# Binder substitutions at a tryptophan-centred site on a receiver domain

A tryptophan on one of the target's helices, flanked by a tyrosine and nonpolar loop residues, lay at the centre of the binding site. The target was a response regulator receiver domain-containing protein from Bacteroidota, and the design was an 87-residue minibinder. All structures and binding outcomes described here were computer predictions, and none was measured.

Target sequence: MKKDGQIIIIEDDRDDGDILKEVIEDLGYENEVIILPDSTLVMEFLQRPEIAPFLIFSDINMPKMSGYELRDEVLADPNLSDKTVPYIFFSTASDPDTIKTAYKKAAQGFFTKLSNYDDYKDVIKKIIEYWKAAKVPDKDQA

Starting binder sequence: GSSSSGDDYTAKEVIEAFNKEFGDSIEFDADELVEDDDKDMVSFFLMQAANYLKDYGDEELKEKAEKLLEVLFNEDIDFDKIIAFLQ

Structure prediction before any mutation:
């Protein structure tokens, strides 16, 4: 993972993708934020040599291919083995979308899209700060 | 303070225990991440780390990460159980 690399949003709903991009950009990070609205084009995009992503935010429920299925294809592709990035999955909220509820659902492997902009911004900030603080040793140098 | 069932550890101590067990693969600076004792955030951070290790770790590390995820998927966040697993 490259901490100054692209933050990629895989989201077929244009409004949801635009909102998450605005949230991340309002936080003031220098990372380029890229929305990929078509899950079938993600593999080709990730193979571009200039793409060295920091994080992937992915919707779970997408046409043609779920976010989990897409991650499995990325992990299985030997041409992408050097682009190891955290996958953060999110989904449409179906129940109370408080910040506490979002954290509890995230412990279950995904988080819900929050309707309150400032709460959403706080959650996204904590995710990004967490991964910026991570230290990942080189596997060949273990 | 007053007795709290099941949680004698701070969020920082949980992250430090994680670093001790998994630090050869991924490590977090506990002092930079956690300024308070927020169980939901610590569980969330460990979940993200475990999913990363499950995706990119070797076979032994992947198995450890999957077991940590089982501990984290409990309905209640329990620092004592997380620490016991990490030790």
């Amino acid at each position: 993972m490259k901490k100054d690399g692209q933050i990629i949003i895989i989201e077929d709903d244009r409004d949801d993708g635009d909102i998450l991009k605005e949230v991340i950009e309002d936080l003031g990070y220098e990372n380029e934020v890229i929305i990929l609205p078509d899950s079938t084009l993600v593999m080709e995009f990730l193979q571009r040599p200039e793409i060295a992503p920091f994080l992937i935010f992915s919707d779970i429920n997408m046409p043609k291919m779920s976010g989990y299925e897409l991650r499995d294809e990325v992990l299985a592709d030997p041409n992408l083995s050097d682009k190891t990035v955290p996958y953060i999955f999110f989904s449409t909220a179906s129940d109370p979308d408080t910040i506490k509820t979002a954290y509890k659902k995230a412990a279950q492997g995904f988080f819900t899209k929050l309707s309150n902009y400032d709460d959403y911004k706080d959650v996204i900030k904590k995710i990004i700060e967490y991964w910026k603080a991570a230290k990942v040793p080189d596997k060949d140098q273990a | 303070g007053s007795s709290s069932s099941g949680d004698d550890y701070t969020a920082k101590e949980v992250i430090e225990a994680f670093n001790k067990e998994f630090g050869d693969s991924i490590e977090f600076d506990a002092d930079e991440l956690v300024e308070d004792d927020d169980k939901d955030m610590v569980s969330f951070f460990l979940m993200q780390a475990a999913n990363y290790l499950k995706d990119y770790g070797d076979e032994e590390l992947k198995e450890k990460a999957e077991k940590l995820l089982e501990v984290l998927f409990n309905e209640d966040i329990d620092f004592d159980k997380i620490i016991a697993f990490l030790q």

Initially, the binder's second helix crossed this tryptophan, target W131, while the preceding loop followed target residues 130 to 136. Each trial modified the best design so far, termed the reference, which changed only where stated.

## The second helix and preceding loop

Trial 1 changed S to A at position 25, A to K at position 49 and D to Y at position 55. The serine had grazed target K135 to P137, the alanine had bordered target W131, and the aspartate had rested against target L75. The substitutions were expected to lower affinity sharply. No reliable bound arrangement emerged, so contacts offered no explanation, although a long, charged lysine may have fitted poorly beside the tryptophan.

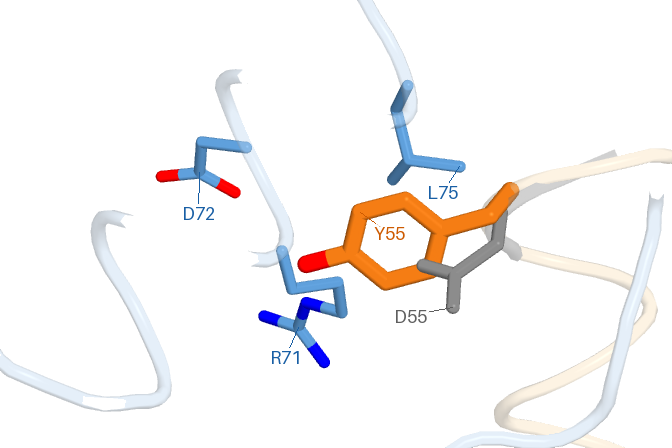
D to Y at position 55, overlaid on the earlier design's pose, with the old side chain gray, the new one orange and target R71, D72 and L75 blue. Throughout, dashed lines are the polar contacts of just the one model drawn; the discussion ignores those that don't recur across predictions.

Trial 2 changed F to W at position 44, Q to Y at position 48 and D to E at position 55. The phenylalanine had touched target A106 and I127, the glutamine had hydrogen-bonded to target W131, and the aspartate had met target L75. This binder was predicted to underperform the reference by far. It could not be placed with confidence; enlarging side chains on successive helical turns possibly crowded the interface.

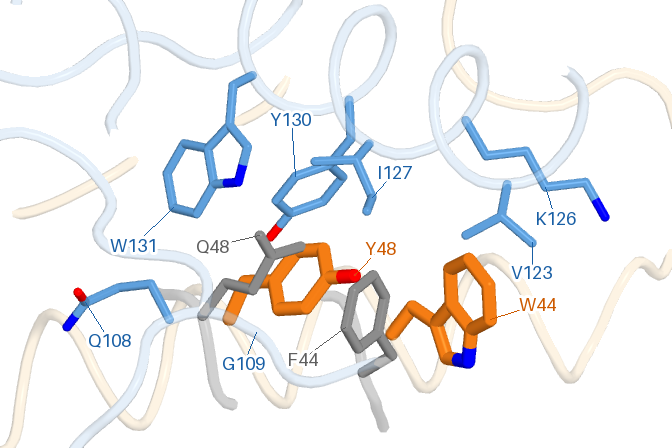
Q to Y at position 48 and F to W at position 44, with target I127, Y130 and W131.

Trial 3 changed D to N at position 29, E to V at position 32 and M to A at position 47. Both acids had skirted target A133, and the methionine had lain against target A107. The variant was probably a stronger binder, by prediction, and became the reference. The valine settled against target A133 and the alanine still reached A107. A nonpolar partner for A133 or less bulk near A107 may have helped, but neither was isolated.

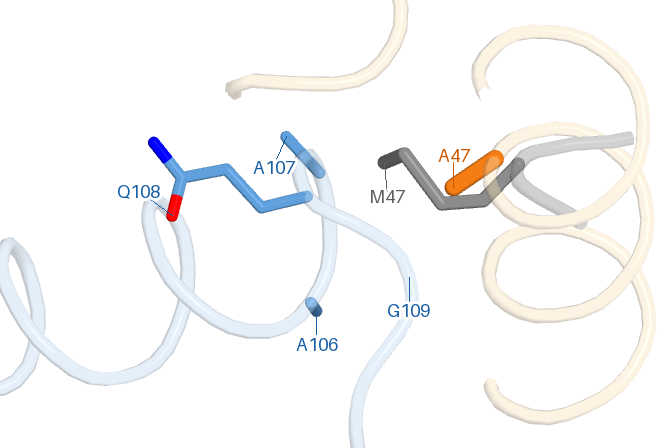
M to A at position 47, with target A106 to G109.

Trial 4 changed I to F at position 26, F to I at position 45 and Q to T at position 48. Binder I26 had touched target W131, binder F45 had covered target K126, I127 and Y130, and the glutamine had only loose contacts. The modelled binder probably held the target less tightly. The new ring spread over target Y130, W131, A134 and V136, and the threonine met target Q108, Y130 and W131. However, binder I45 missed target K126 and I127, and binder F28 left target W131, perhaps outweighing those gains.

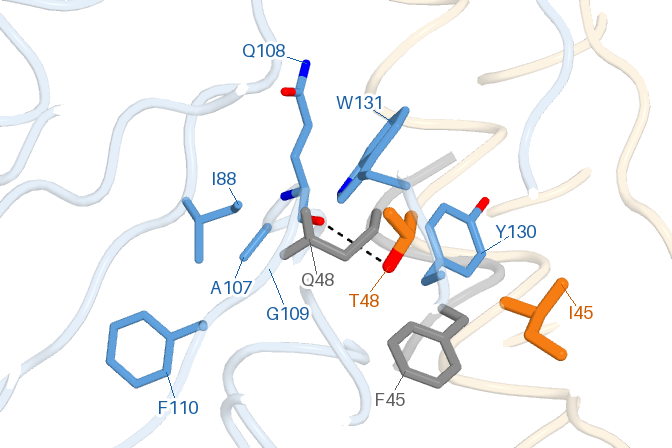
Q to T at position 48 and F to I at position 45, with target I88, Q108, Y130 and W131.

Trial 5 changed S to D at position 25, on the fringe of target K135 to P137, and I to F at position 26, against target W131. The pair was expected to lower affinity. The aspartate stayed peripheral, while the phenylalanine again spread widely and binder F28 again lost target W131. The two binder rings may have competed in this background.

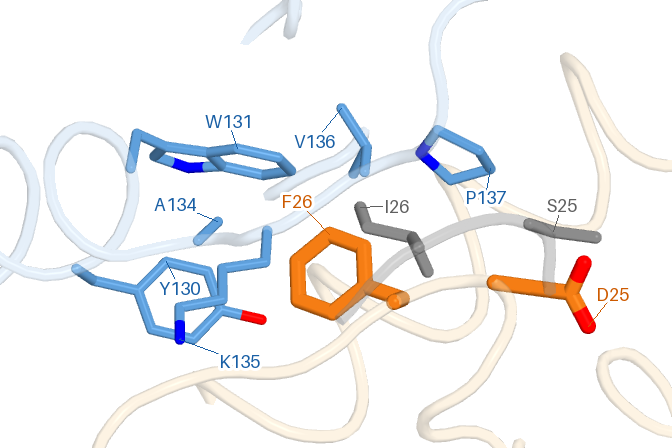
I to F at position 26 and S to D at position 25, with target W131 and A134 to P137.

Trial 6 changed E to Y at position 21, V to T at position 34 and Q to T at position 48. Only the glutamine had regularly approached the target, brushing I88, G109, Y130 and W131. This binder outperformed the reference in the predictions and replaced it. Binder T48 nestled against target I88 and G109, binder T34 grazed target K126, and binder D37 gained a salt bridge to that lysine; the new tyrosine found no lasting partner. A compact residue against the target's strand, the new charge pair, or both may have contributed.

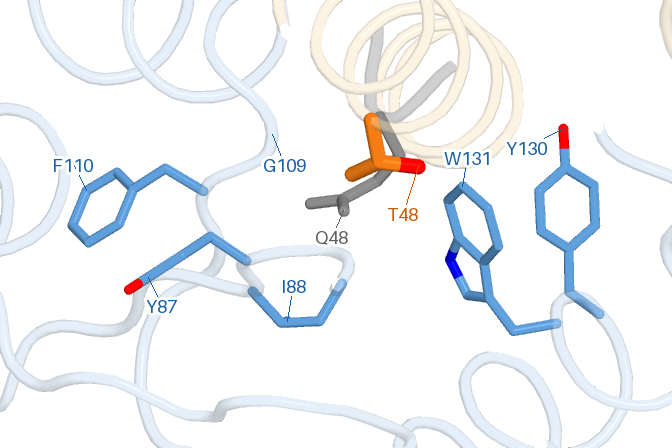
Q to T at position 48, with target I88, G109 and W131.

Trial 7 changed I to F at position 26, then touching target V136, and F to I at position 45, then covering target K126, I127 and Y130. The substitutions were expected to raise affinity and were carried into the new reference. Binder F26 engaged target W131, A134 and V136, and binder I45 held target I127 and Y130. Binder T34 and D37 gained hydrogen bonds to target K126 and Y130, respectively. This design differed from that of trial 4 only at positions 21 and 34, suggesting that the pair's value depended on its surroundings.

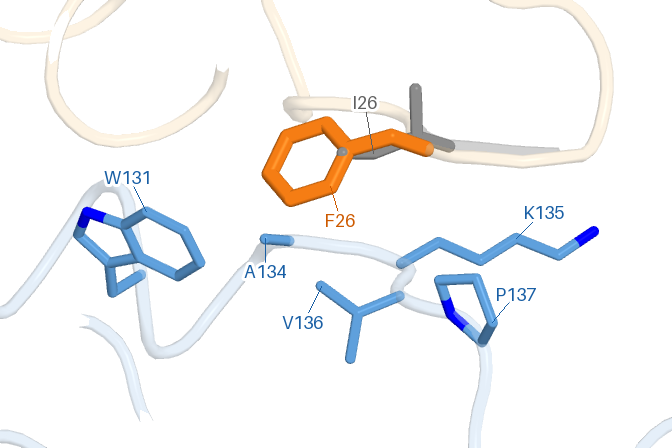
I to F at position 26, with target W131, A134 and V136.

Trial 8 changed S to D at position 25, which had grazed target P137, and E to K at position 63, which had no consistent partner. The binder was predicted to perform like the reference, which was retained. Neither position gained contacts, so both charges probably lay too far out to matter.

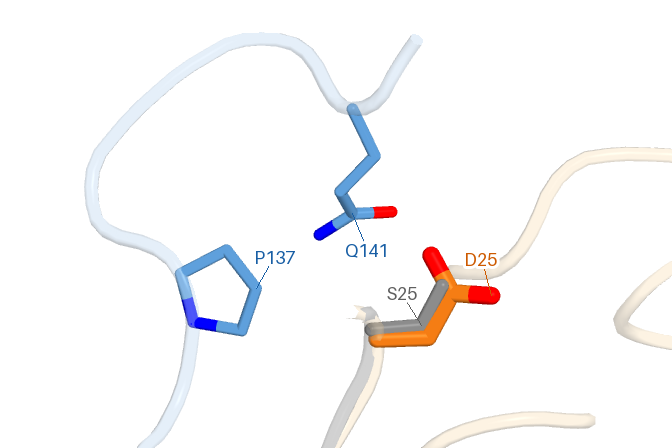
S to D at position 25, with target P137 and Q141.

## Around the target's T84 loop and I88 strand

Trial 9 changed D to Q at position 37, M to V at position 41 and Y to W at position 52. The first two had contacted target K126; the tyrosine had hydrogen-bonded to target T84 amid V85, P86, W131 and V136. The modelled variant was probably a much weaker binder. The tryptophan kept those neighbours without the hydrogen bond, and the valine still met target K126. The glutamine hydrogen-bonded to that lysine but lost the salt bridge and a bond to target Y130. Lost polar interactions were therefore a plausible cause.

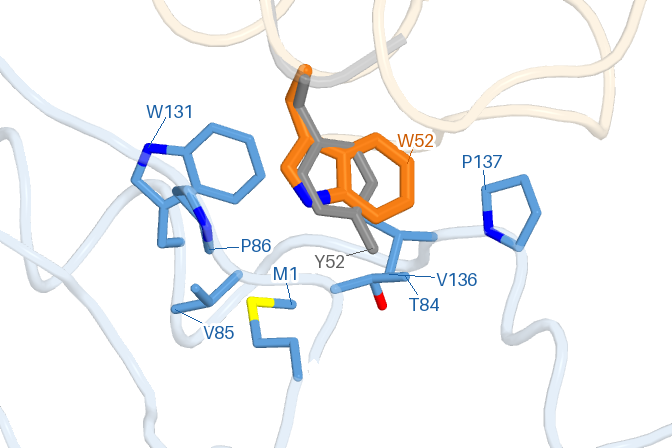
Y to W at position 52, with target T84, P86 and W131.

Trial 10 changed I to M at position 45, K to V at position 54 and Y to N at position 56. The isoleucine had touched target I127 and Y130, and the lysine had sat near the like-charged target R71. The tyrosine had covered target L75, T84 and V85, hydrogen-bonding to the V85 backbone. By prediction, the substitutions probably loosened binding. The methionine kept both partners and the valine removed the charge conflict. The asparagine bonded to target T84 and K139 but left L75 and V85, likely a poor exchange for an aromatic ring.

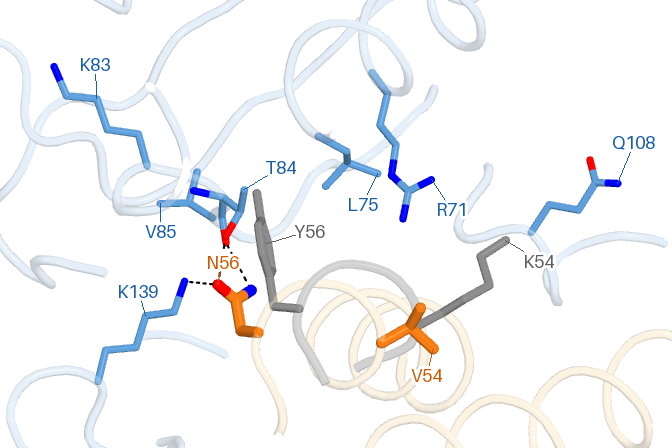
Y to N at position 56 and K to V at position 54, with target R71, L75, T84 and K139.

Trial 11 changed N to D at position 29, T to N at position 48 and F to A at position 73. On the target, the original residues had touched, respectively, A133; I88 and W131; and Y103, K105 and Q108. Affinity was expected to fall greatly. Binder D29 drew back, binder N48 lost target I88 and a hydrogen bond to W131, and the alanine made no stable contact. Any of these losses could have contributed.

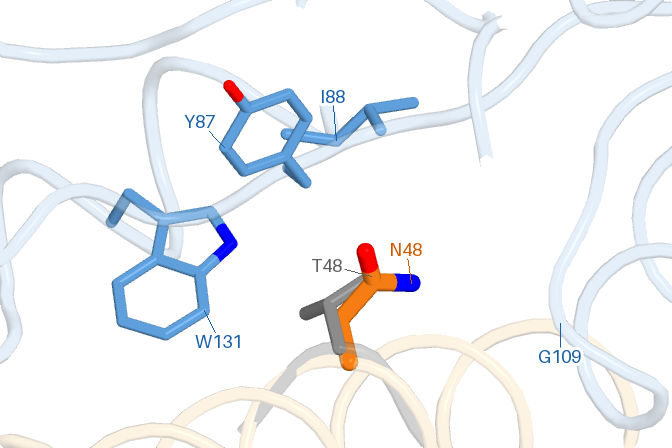
T to N at position 48, with target I88, G109 and W131.

Trial 12 changed N to G at position 29, D to E at position 55 and Y to F at position 56. The asparagine had touched target A133, the aspartate had paired with target R71, and the tyrosine had bonded to the target V85 backbone. The binder fell far short of the reference in the predictions. The glycine scarcely reached its neighbour, the glutamate formed no salt bridge, and the phenylalanine disengaged. Binder Y52 also lost its bond to target T84, suggesting that the missing hydroxyl had helped seat this end of the helix.

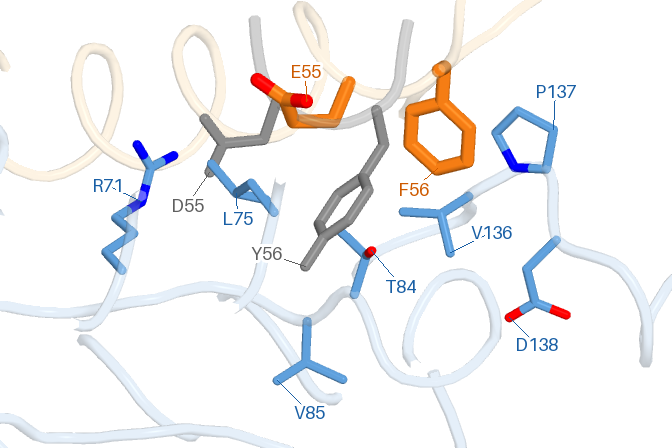
Y to F at position 56 and D to E at position 55, with target R71, L75, T84 and V85.

Trial 13 changed D to E at position 40, F to M at position 44 and Y to R at position 56. The aspartate had been free, the phenylalanine had lain among target I88, G109, F110, F111 and I127, and the tyrosine had covered target L75, T84 and V85. The variant was predicted to be a far weaker binder. The methionine missed both target isoleucines, and neither charged residue found a partner. Removing two well-seated rings probably accounted for the decline.

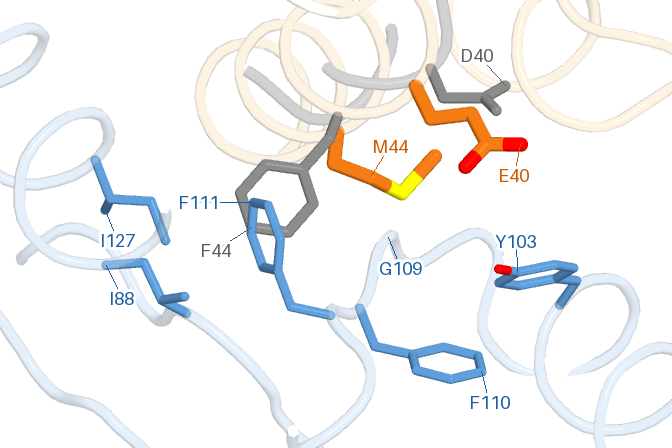
F to M at position 44 and D to E at position 40, with target I88, F111 and I127.

Trial 14 changed F to Y at position 26, Y to N at position 52 and D to L at position 55. Both rings had touched target W131 and V136, and the aspartate had paired with target R71. The modelled binder probably held on much less tightly. Binder Y26 traded target A134 for P137, the asparagine made only glancing contacts, and the leucine kept target L75 without the salt bridge. The asparagine was likely too small to fill the vacated space.

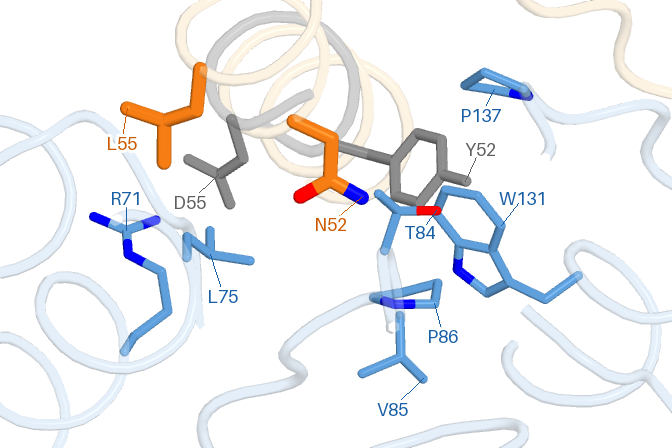
Y to N at position 52 and D to L at position 55, with target R71, T84, P86 and W131.

## The target's K126 to W131 helix and its flanks

Trial 15 changed L to F at position 33, against target Y130, and M to L at position 41, against target K126. The pair was expected to leave affinity intact and was not carried forward. Both contacts persisted, suggesting tolerance for other nonpolar side chains. The hydrogen bond from binder T34 to target K126 disappeared without evident cost.

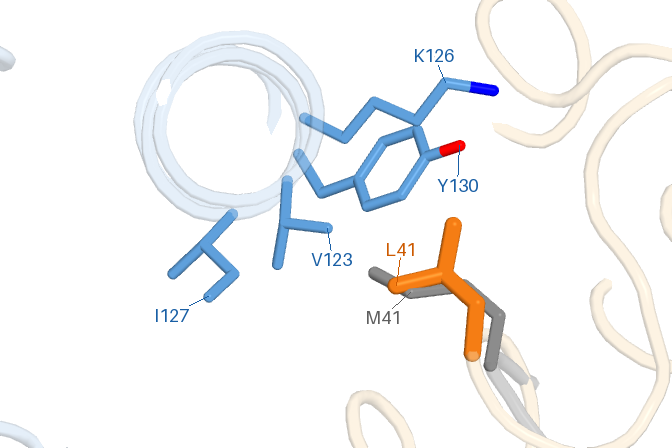
M to L at position 41, with target V123, K126 and Y130.

Trial 16 changed D to N at position 40, F to I at position 44 and K to L at position 54. The aspartate had been unengaged, the phenylalanine had spanned target I88, G109 to F111 and I127, and the lysine had neighboured target R71. This binder was computed to underperform the reference severely. The isoleucine retained only target F111 and I127, and the other new residues made no lasting contact. A short, branched chain probably lacked the ring's reach.

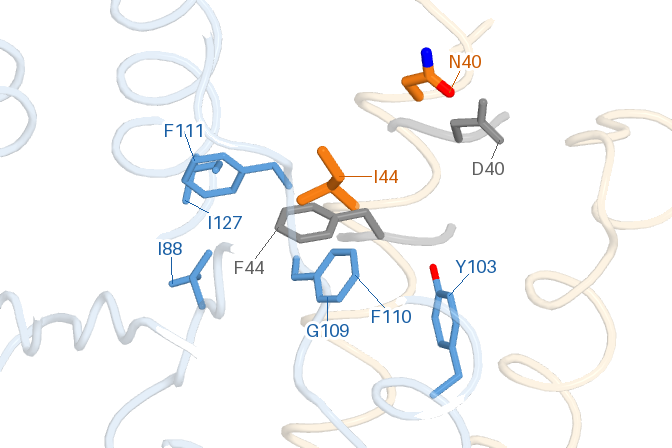
F to I at position 44 and D to N at position 40, with target I88, G109, F111 and I127.

Trial 17 changed F to Y at position 26, Y to F at position 52 and Y to W at position 56. The phenylalanine had covered target W131, A134 and V136, and the tyrosines had hydrogen-bonded to target T84 and V85. The result was probably a much weaker binder, as modelled. Binder F52 kept its neighbours but not its bond, binder W56 moved to target V136 and P137, and binder Y26 met only target P137. Aromatic character alone appeared insufficient.

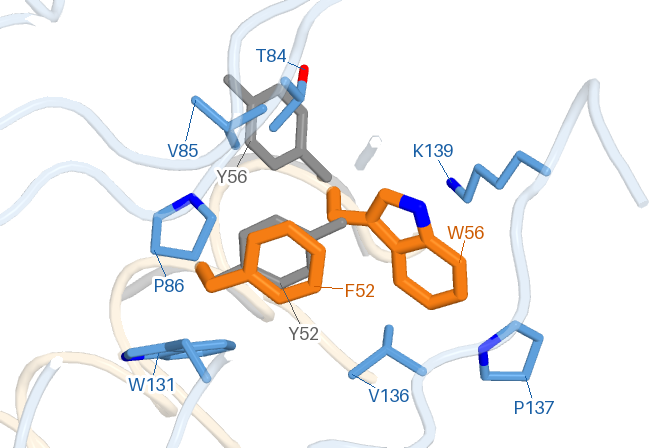
Y to F at position 52 and Y to W at position 56, with target T84, V85, V136 and P137.

Trial 18 changed D to E at position 40, I to K at position 45 and F to M at position 73. The aspartate had lacked a partner, the isoleucine had touched target I127 and Y130, and the phenylalanine had met target Y103, K105 and Q108. Predicted binding was far looser. The binder shifted: its glutamate paired with target K100, its methionine met target K104, its lysine left target I127, and the salt bridge to target K126 broke. Charge at a nonpolar contact may have driven the movement.

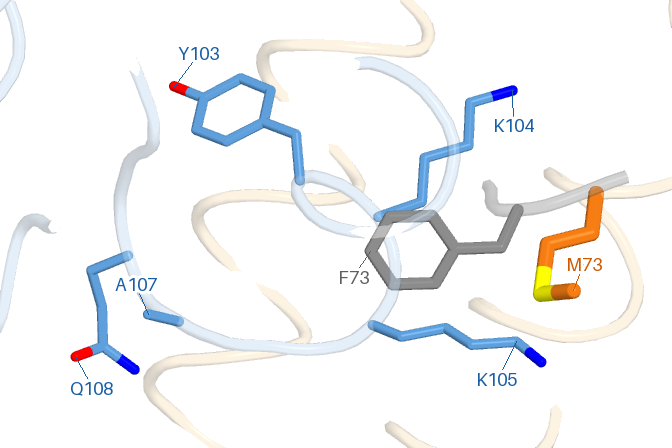
F to M at position 73, with target Y103, K104, K105 and Q108.

Trial 19 changed I to L at position 15, I to W at position 45 and L to I at position 69. Binder I45 had rested against target I127 and Y130, while binder I15 and L69 had grazed target Y130 and Q108, respectively. The substitutions were expected to lower affinity greatly. The binder again shifted, with its tryptophan against target K126 and Y130, and its loop lost contacts with target A133 and A134. The indole was possibly too bulky for this position.

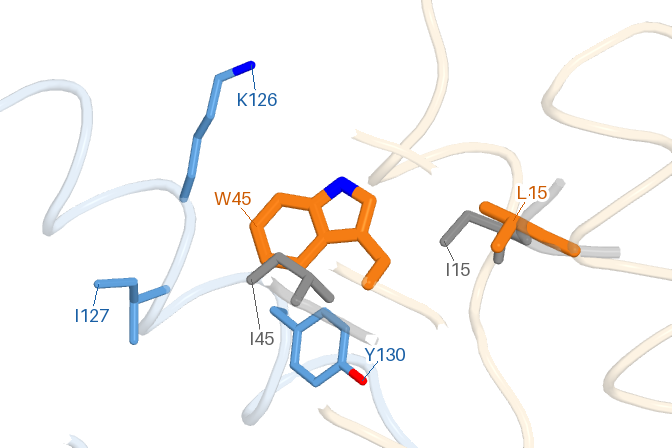
I to W at position 45 and I to L at position 15, with target K126, I127 and Y130.

## The whole interface

The design from trial 7 was the best overall and was predicted to bind far better than the starting binder.

Final binder sequence: GSSSSGDDYTAKEVIEAFNKYFGDSFEFNADVLTEDDDKDMVSFILATAANYLKDYGDEELKEKAEKLLEVLFNEDIDFDKIIAFLQ

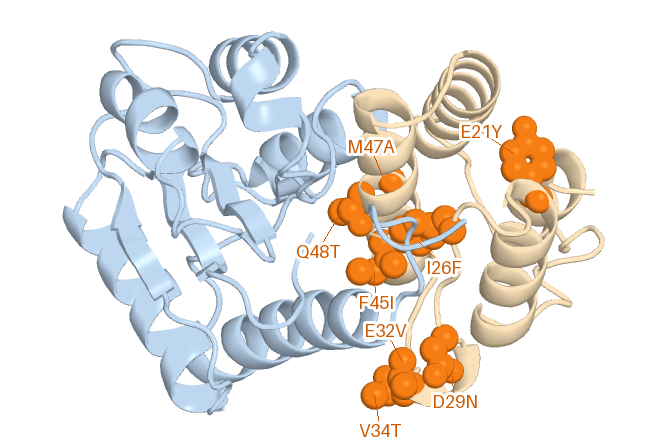
The final complex, with the target pale blue, the binder pale orange and side chains that differ from the start as orange spheres.

The predictions favored close nonpolar packing around target W131, bordered by specific polar bonds, although grouped substitutions left individual preferences as inferences. At the centre, they favored binder F44 reaching from target I88 to I127, a compact threonine at position 48, and a moderately sized nonpolar residue such as isoleucine at position 45. Binder F26 and F28 covered target W131 and A134, though F26 and I45 were favored only once positions 21 and 34 had changed.

Around this centre, the preferred design used tyrosines at positions 52 and 56 to hydrogen-bond to target T84 and V85, aspartates at positions 37 and 55 to pair with target K126 and R71, and phenylalanine at position 73 beside target Y103. Binder positions 33 and 41 accepted other nonpolar residues, and positions 25 and 63 tolerated altered charge. The predictions disfavored designs that replaced either tyrosine or binder F44, put lysine or tryptophan at position 45, or gave up the salt bridges.